# Antibody Fv design against molybdopterin converting factor subunit 1

The target is archaeal molybdopterin converting factor subunit 1, possibly a single domain of it: MRVQVKLFASYREVVGVRQLAWTLRDGETLGALVDAVVDAYPRLRGHRDTMFLAVNRAYAQPDVVLRDGDEVALLPPVSGGFE

Starting Fv, numbered sequentially along each chain: VH: EVQLVQSGAEVKKPGASVKVSCKASGYIIALYSTYWVRQAPGQGLEWIGEIFAGVNLKNFNEKFKSRATLTVDTSTSTAYLELSSLRSEDTAVYYCARYGNDVYWGQGTLVTVSS VL: DIQMTQSPSSLSASVGDRVTITCKASQNVLRSVAWFQQKPGKAPKGLIRSASTLESGVPSRFSGSGSGTDFTLTISSLQPEDFATYYCQQQYSDEDTFGQGTKVEIK

Structure prediction before any mutation:
């Protein structure tokens, strides 16, 4: 299956692009995708445990099973700062 | 199940502001991206921006960035679009939408800007 | 920002026809294109996400294809309820721009 990986903020600078196409075996989880991305881009490794994860514009947990054509977003935590 | 219900039609004068509400039910509003889209009479769809409150993400069409404010009140499950410094060309139907695996749309809110 | 140009702007077709609508992006958007249907006086309805993935409940006569800059929505056998305006949207950039629309009219 093929998915799109969107990168936000500092992750774009670390990886050098804003979006990647990624190929996985059918039935792989979001957590497995994140592990694969971090293995390919080790400078993300320190951020792995604090990433916000979304699938198709919805917040998602790592155990979500991905499907062909899914959009996966990796977002750094941001302080809400302004109220 | 999933529903987005928008506030009623508005008539405004040039220079005023409008605040359109979008009440979500059947899901947790902060866990999804909410889009705002408008459509002027006889025209196509125009993307205004998005808010994904649970991850502190807002994005705007540059055309609206200085005049548009997007907020979510999680306690009332309601998203808001506020558009300031209204002009006659802001006359349109304004839609909210919840994106995800499937997209759900509000019914639209007609905003008329006239002297 | 990324411009999305649809072709044609309008077309006339008969029930049962195969209809093809194209959308061209001003730069590479990978597969990050969605398609929407809108009938007069109604909110838009999602059809396709990620170039080719049908939303739930969308009839199988609708299909999407493409990657990079060239995308296609196909209706294999047009039905009376398919006379509507169709929009593509790129979701690659931070500004998720729509195409100008394609009106499908009864011949």
């Amino acid at each position: 299956m093929r998915v799109q990986v969107k990168l936000f903020a500092s992750y774009r600078e670390v990886v050098g692009v804003r979006q990647l196409a990624w190929t996985l075996r059918d039935g792989e989880t979001l957590g497995a995708l994140v592990d694969a991305v971090v293995d390919a881009y080790p400078r993300l490794r320190g951020h792995r445990d604090t990433m916000f994860l979304a699938v198709n514009r919805a917040y998602a947990q790592p155990d979500v099973v991905l499907r062909d054509g899914d959009e996966v977003a990796l977002l750094p935590p941001v302080s809400g700062g302004f109220e | 199940e999933v529903q987005l219900v928008q506030s009623g039609a508005e008539v405004k004068k040039p220079g005023a502001s409008v605040k359109v509400s979008c009440k979500a039910s059947g899901y947790i509003i902060a866990l999804y991206s909410t889009y705002w889209v408008r459509q002027a009479p006889g025209q196509g769809l125009e993307w205004i921006g998005e808010i994904f409150a649970g991850v502190n993400l807002k994005n705007f069409n540059e055309k609206f960035k200085s005049r548009a404010t997007l907020t979510v009140d999680t306690s009332t499950s309601t998203a808001y679009l506020e558009l300031s410094s209204l002009r006659s060309e802001d006359t349109a139907v304004y839609y909210c939408a919840r994106y995800g695996n499937d997209v759900y749309w509000g019914q639209g809110t007609l905003v008329t800007v006239s002297s | 920002d990324i411009q999305m140009t649809q072709s044609p702007s309008s077309l006339s077709a008969s029930v049962g026809d195969r209809v093809t609508i194209t959308c061209k992006a001003s730069q590479n958007v990978l597969r990050s294109v969605a398609w929407f249907q809108q009938k007069p006086g109604k909110a838009p309805k999602g059809l396709i996400r990620s170039a080719s993935t049908l939303e739930s409940g969308v009839p199988s006569r609708f299909s999407g294809s493409g990657s990079g800059t060239d995308f296609t929505l196909t209706i294999s056998s047009l039905q009376p309820e398919d006379f509507a305006t169709y929009y593509c949207q790129q979701q690659y950039s931070d500004e998720d721009t729509f195409g100008q629309g394609t009106k499908v009219e009864i011949k």

All structures and outcomes here are computed, so calling a variant better or worse reflects a predicted interface and no measured affinity.

## The loops facing the target's strands and Asn56

Heavy L57I with light R31S/Q91N is predicted to bind more weakly than the starting design. Heavy Ile57 rests against target Leu75, whereas the leucine lay against Phe8. Light Ser31 removes a positive charge near target Arg2, and light Asn91 keeps the backbone hydrogen bonds to target Lys6 and Arg57. Light Arg49, however, loses its hydrogen bond to target Asn56. The cost cannot be assigned to any one mutation.

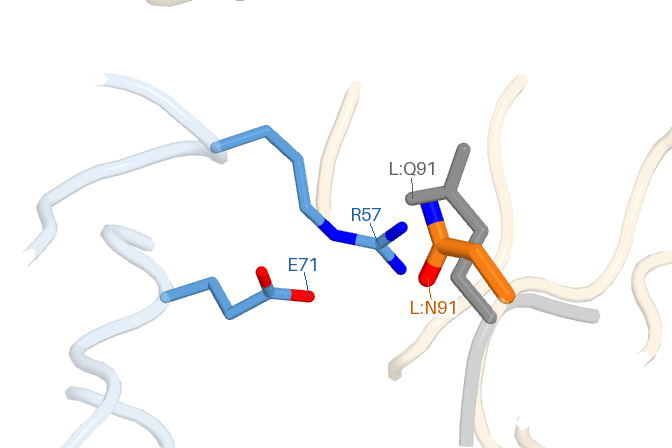
Light Q91N beside target Arg57 and Glu71, with the old side chain gray, the new one orange and target residues blue. Each close-up shows one of several predicted models, with close polar atoms joined by dashes; the description keeps to bonds found in a majority of the models.

Heavy G100Y leaves computed binding about level. The glycine's backbone hydrogen bond to target Asn56 gives way to tyrosine packing against Asn56 and Ala58, while light Leu30 and Ser32 lose contact with target Gln19. Gains and losses may cancel, and the starting sequence remains the working design.

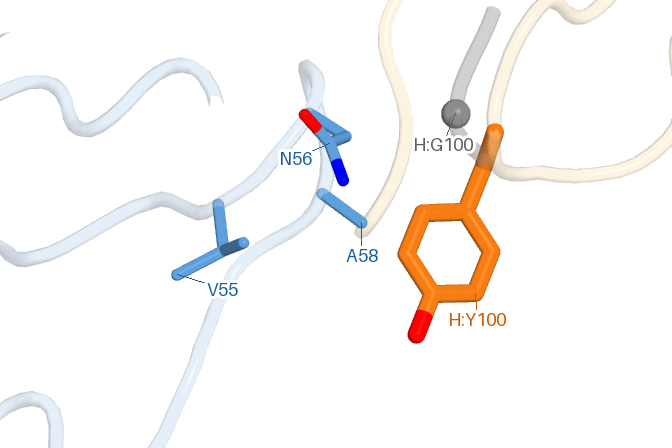
Heavy G100Y with target Val55, Asn56 and Ala58.

With heavy L57Q and light T53S/Y92R/D94L, computed binding goes down sharply. No reliable complex emerges, so only the old contacts offer clues. Light Asp94 formed salt bridges with target Arg12 and Arg18, which leucine cannot make, and light Arg92 would add positive charge near target Lys6. Heavy Gln57 also puts a polar group where leucine met target Phe8.

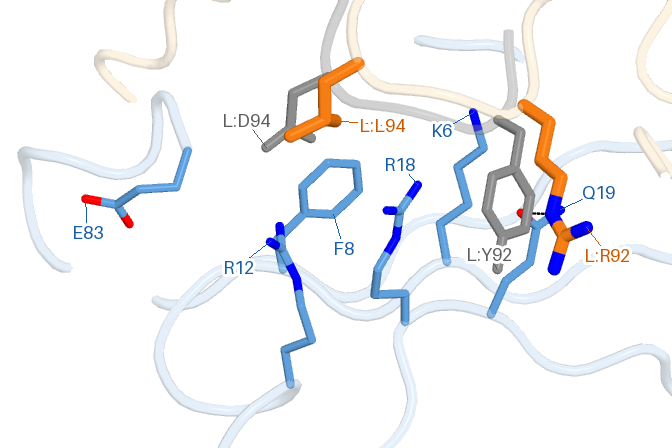
Light Y92R/D94L with target Lys6, Phe8, Arg12, Arg18, Gln19 and Glu83.

## Around target Phe52 and Tyr59

Heavy L31G/V55A with light L30Q scores above the working design and replaces it. Heavy Gly31 gives up packing against target Tyr59 but retains the backbone hydrogen bond, which needs no side chain. Heavy Ala55 touches target Phe52 and Leu75 instead of Phe52 and Tyr59, while light Gln30 only grazes the target. Heavy Phe52 now reaches target Phe52, heavy Leu57 reaches Leu75, and heavy Asn101 bonds to Arg67, although light Ser32 loses its bond to Gln19. Smaller side chains may let the heavy loops settle closer.

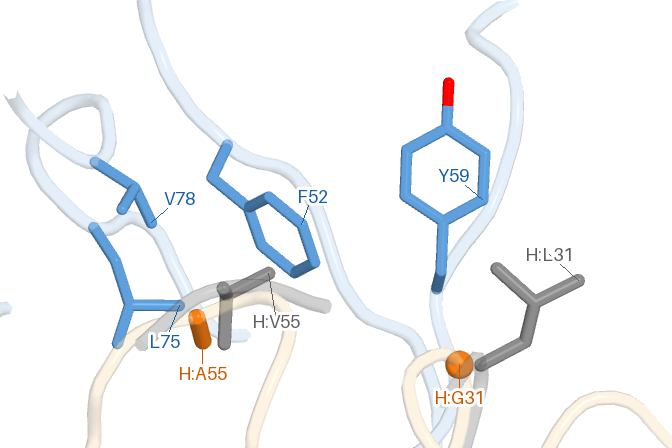
Heavy V55A/L31G with target Phe52, Tyr59, Leu75 and Val78.

The modelled interface deteriorates badly with heavy G31R/E50D/N56S, and the Fv has no dependable placement. Heavy Glu50 formed a salt bridge with target Arg57, which the shorter aspartate may struggle to reach. Arginine also adds bulk and charge beside target Tyr59, so the cause remains open.

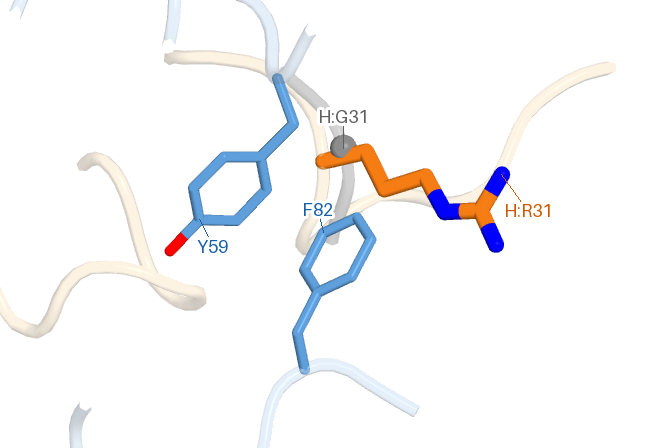
Heavy G31R with target Tyr59 and Phe82.

## The light framework near target Asp70

Light R49D, on its own, is predicted to bind far worse and yields no trustworthy pose. This framework arginine lay against target Asn56 and formed a salt bridge with Asp70, despite the nearby positive charge of target Arg67. Aspartate is shorter and would repel Asp70, which probably outweighs any attraction to Arg67.

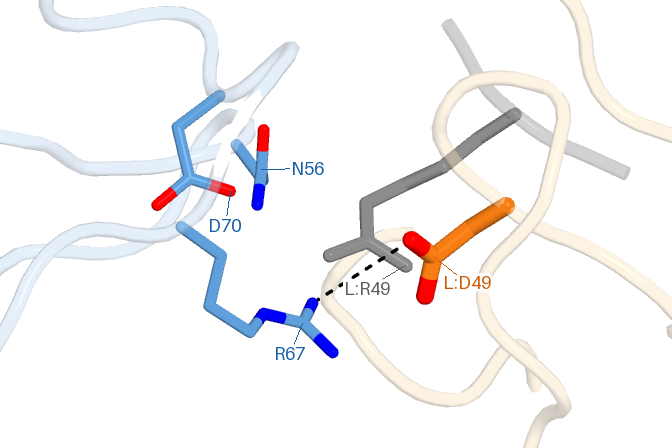
Light R49D with target Asn56, Arg67 and Asp70.

## Heavy CDR-H2 and the nonpolar patch

Heavy F52V scores far below the working design, leaving the binding mode uncertain. The phenylalanine ring lay across target Phe52, Ala54, Arg57 and Ala58. Valine is also hydrophobic, but probably too small to cover that surface.

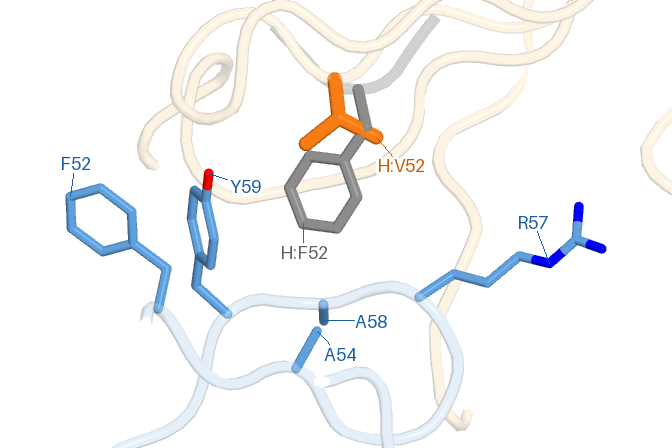
Heavy F52V with target Phe52, Ala54, Arg57, Ala58 and Tyr59.

For heavy F52E/L57F with light R31L, computed binding falls steeply and no convincing complex forms. Glutamate replaces the same ring with a charge on a largely nonpolar patch, and heavy Phe57 adds bulk at target Phe8 and Leu75. Light Leu31 cannot keep the salt bridge that arginine makes to target Asp68 in the working design. Any of these could contribute.

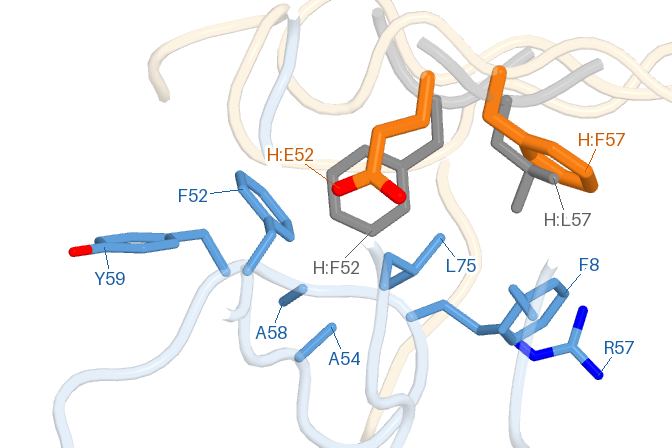
Heavy F52E/L57F, overlaid on the earlier design's pose, with target Phe8, Phe52, Ala54, Arg57, Ala58, Tyr59 and Leu75.

## Around target Asn56 and Arg57

Heavy G100S/N101L with light Q30Y/Y92W is predicted to bind much more weakly, with no well-defined pose. Heavy Asn101 hydrogen-bonded to target Asn56 and Arg67, which a leucine side chain cannot do. The larger light-chain rings might also crowd the strands around target Gln4 and Gln19.

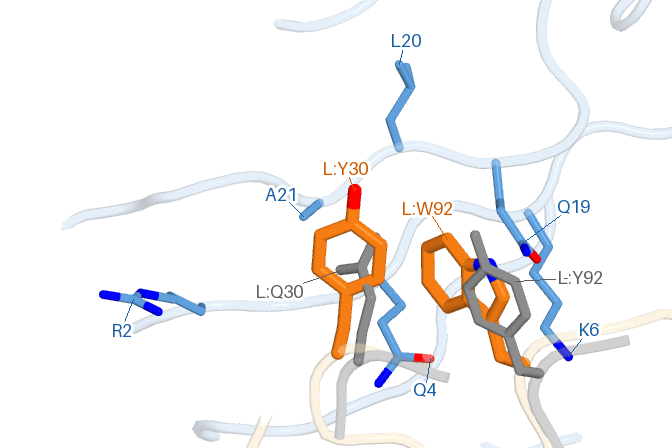
Light Y92W/Q30Y with target Arg2, Gln4, Lys6, Gln19, Leu20 and Ala21.

Heavy G31I/S33E with light R49E also scores far below the working design and cannot be placed reliably. Heavy Gly31 and Ser33 made backbone hydrogen bonds to target Tyr59 and Arg57, and the new side chains may disturb that pairing. Light Glu49 repeats the charge reversal near target Asp70, which could be enough to explain the loss.

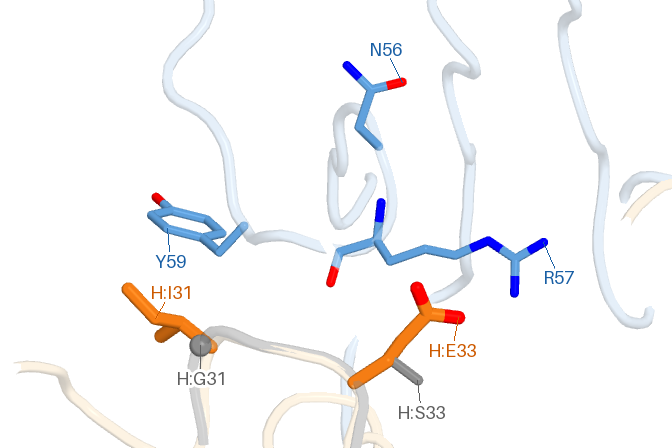
Heavy G31I/S33E, overlaid on the earlier design's pose, with target Asn56, Arg57 and Tyr59.

With light D96H, the modelled interface improves greatly, and this variant becomes the working design. Aspartate formed a salt bridge with target Arg57, whereas histidine only brushes Lys6 and Arg57. Heavy Tyr35 and the light Gln91 backbone also lose their hydrogen bonds to Arg57, so the contacts do not explain the gain. One possibility is that heavy Glu50 already balances the arginine, and burying another carboxylate costs more in lost hydration than it returns.

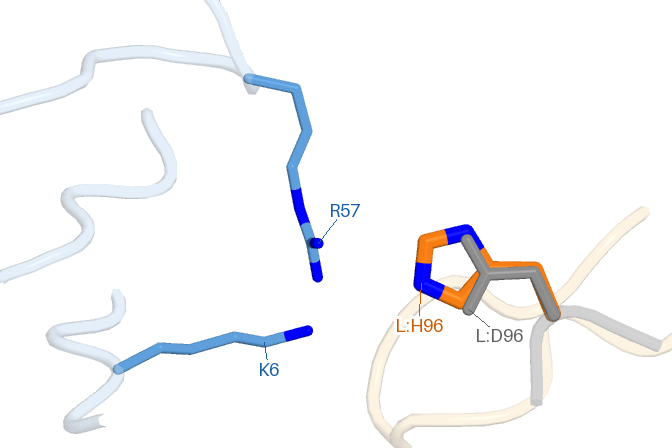
Light D96H with target Lys6 and Arg57.

Computed binding drops heavily for heavy E50L/Y99D with light R49V, and the pose is unresolved. Heavy Leu50 removes the remaining salt bridge to target Arg57. Heavy Asp99 offers a charge where tyrosine lay against that arginine, but evidently does not rescue the combination. Light Arg49 has no steady salt bridge in this working design, so the effect of valine is unclear.

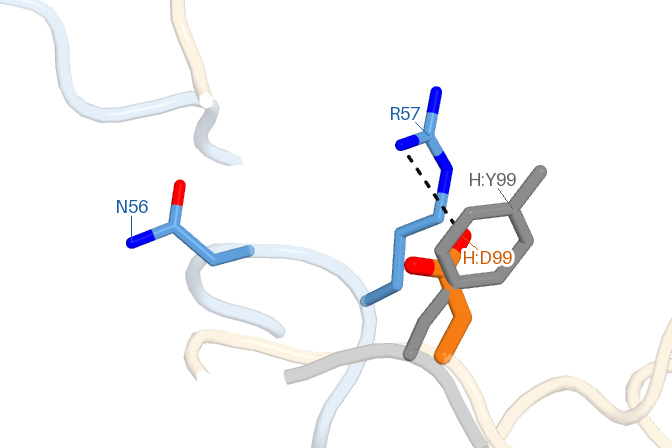
Heavy Y99D with target Asn56 and Arg57.

## Across the heavy and light contact surfaces

Heavy L57F alone is predicted to bind much worse. Like leucine, the phenylalanine sits against target Phe8 and Leu75. Heavy Ala55 loses its contact with Leu75, and light His96 gains a hydrogen bond to target Arg57. These modest changes hardly account for so large a drop, though the rigid ring may fit the patch less closely.

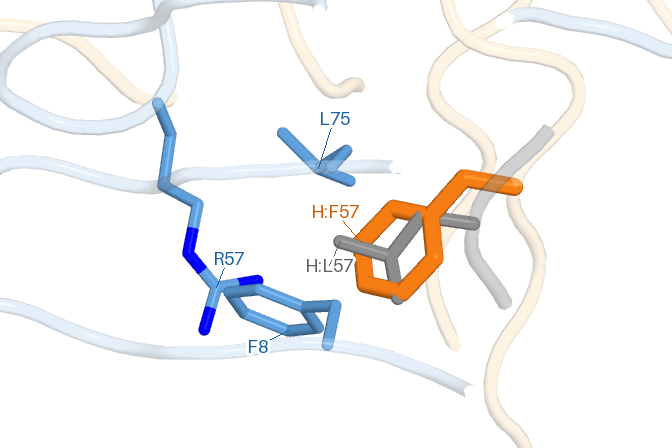
Heavy L57F with target Phe8, Arg57 and Leu75.

Heavy G31Y/G54N with light Y92H scores well below the working design, a large loss. Yet heavy Tyr31 adds packing on target Tyr59, and heavy Asn54 meets target Phe52, which glycine only skimmed. Light His92 keeps the tyrosine's contacts and adds a hydrogen bond to target Gln19, while light His96 bonds to Arg57. Nothing in these contacts explains the result, though replacing glycines could strain the loops.

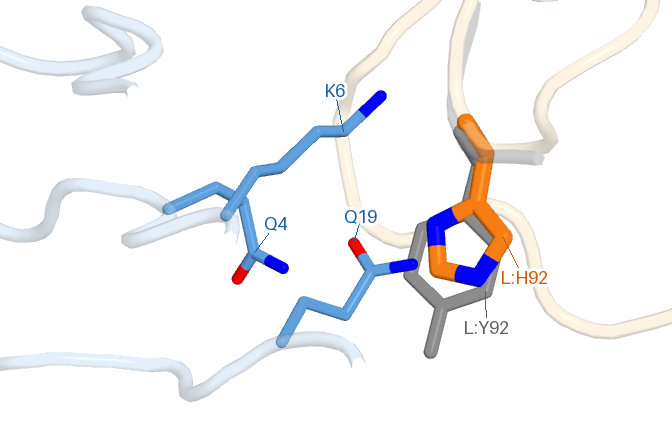
Light Y92H with target Gln4, Lys6 and Gln19.

Heavy S33V/A53P/N56G/Y99A is predicted to bind more tightly and is carried forward. Heavy Val33 keeps the backbone bond and packing with target Arg57, heavy Ala99 still touches that arginine, and heavy Tyr35 now lies against it. Heavy Pro53 makes no lasting target contact, and heavy Gly56 largely withdraws from target Val78. Light Gln30 gains hydrogen bonds to target Gln19, while the light Tyr92 backbone bond to Gln19 and the light Arg31 salt bridge to Asp68 disappear. Better packing around Arg57 or a stiffer loop may help, but no mutation is isolated.

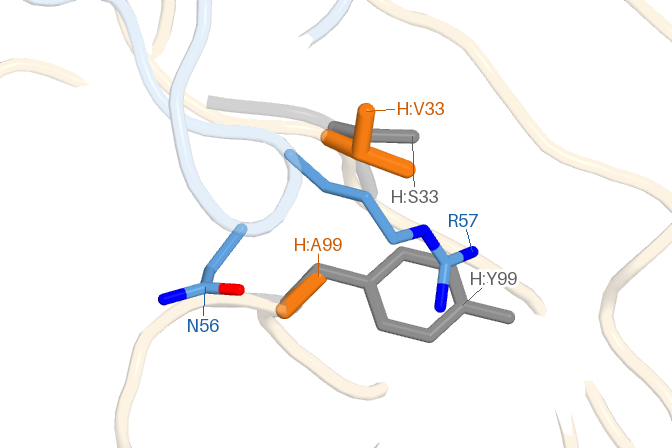
Heavy Y99A/S33V with target Asn56 and Arg57.

## What the target favors

The best design carries heavy L31G/S33V/A53P/V55A/N56G/Y99A and light L30Q/D96H. It is predicted to bind far better than the start, with a confidently modelled interface.

Its sequence is: VH: EVQLVQSGAEVKKPGASVKVSCKASGYIIAGYVTYWVRQAPGQGLEWIGEIFPGAGLKNFNEKFKSRATLTVDTSTSTAYLELSSLRSEDTAVYYCARAGNDVYWGQGTLVTVSS VL: DIQMTQSPSSLSASVGDRVTITCKASQNVQRSVAWFQQKPGKAPKGLIRSASTLESGVPSRFSGSGSGTDFTLTISSLQPEDFATYYCQQQYSDEHTFGQGTKVEIK

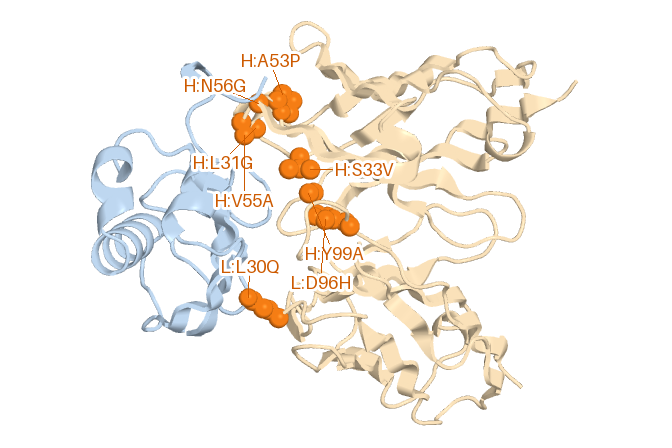
The final complex, with the target pale blue, the binder pale orange and side chains that differ from the start as orange spheres.

The predictions favor an interface built around target Arg57, with heavy Glu50 as its charge partner and heavy Val33, Tyr35, Phe52 and Ala99 packed around it. At light 96, histidine is strongly preferred to aspartate. Backbone hydrogen bonds from heavy 31, 33 and 100 hold target Tyr59, Arg57 and Asn56, and heavy Asn101 adds a polar contact to Asn56.

On the nonpolar patch, the predictions favor a broad ring at heavy 52 and leucine at heavy 57, against target Phe8 and Leu75. Small residues at heavy 31, 55 and 56 appear suitable, though they were tested only in combination.

In the light chain, the favored design keeps Arg49 opposite target Asp70, Asp94 opposite Arg12 and Arg18, and polar Gln30 and Ser32 at Gln19. The backbones of light Gln91 and Tyr92 bond to target Lys6.

The clearest things to avoid are aspartate at light 49, valine at heavy 52 and phenylalanine at heavy 57. Extra contacts alone are a poor guide, since computed binding can fall as they are added and rise when a salt bridge is removed.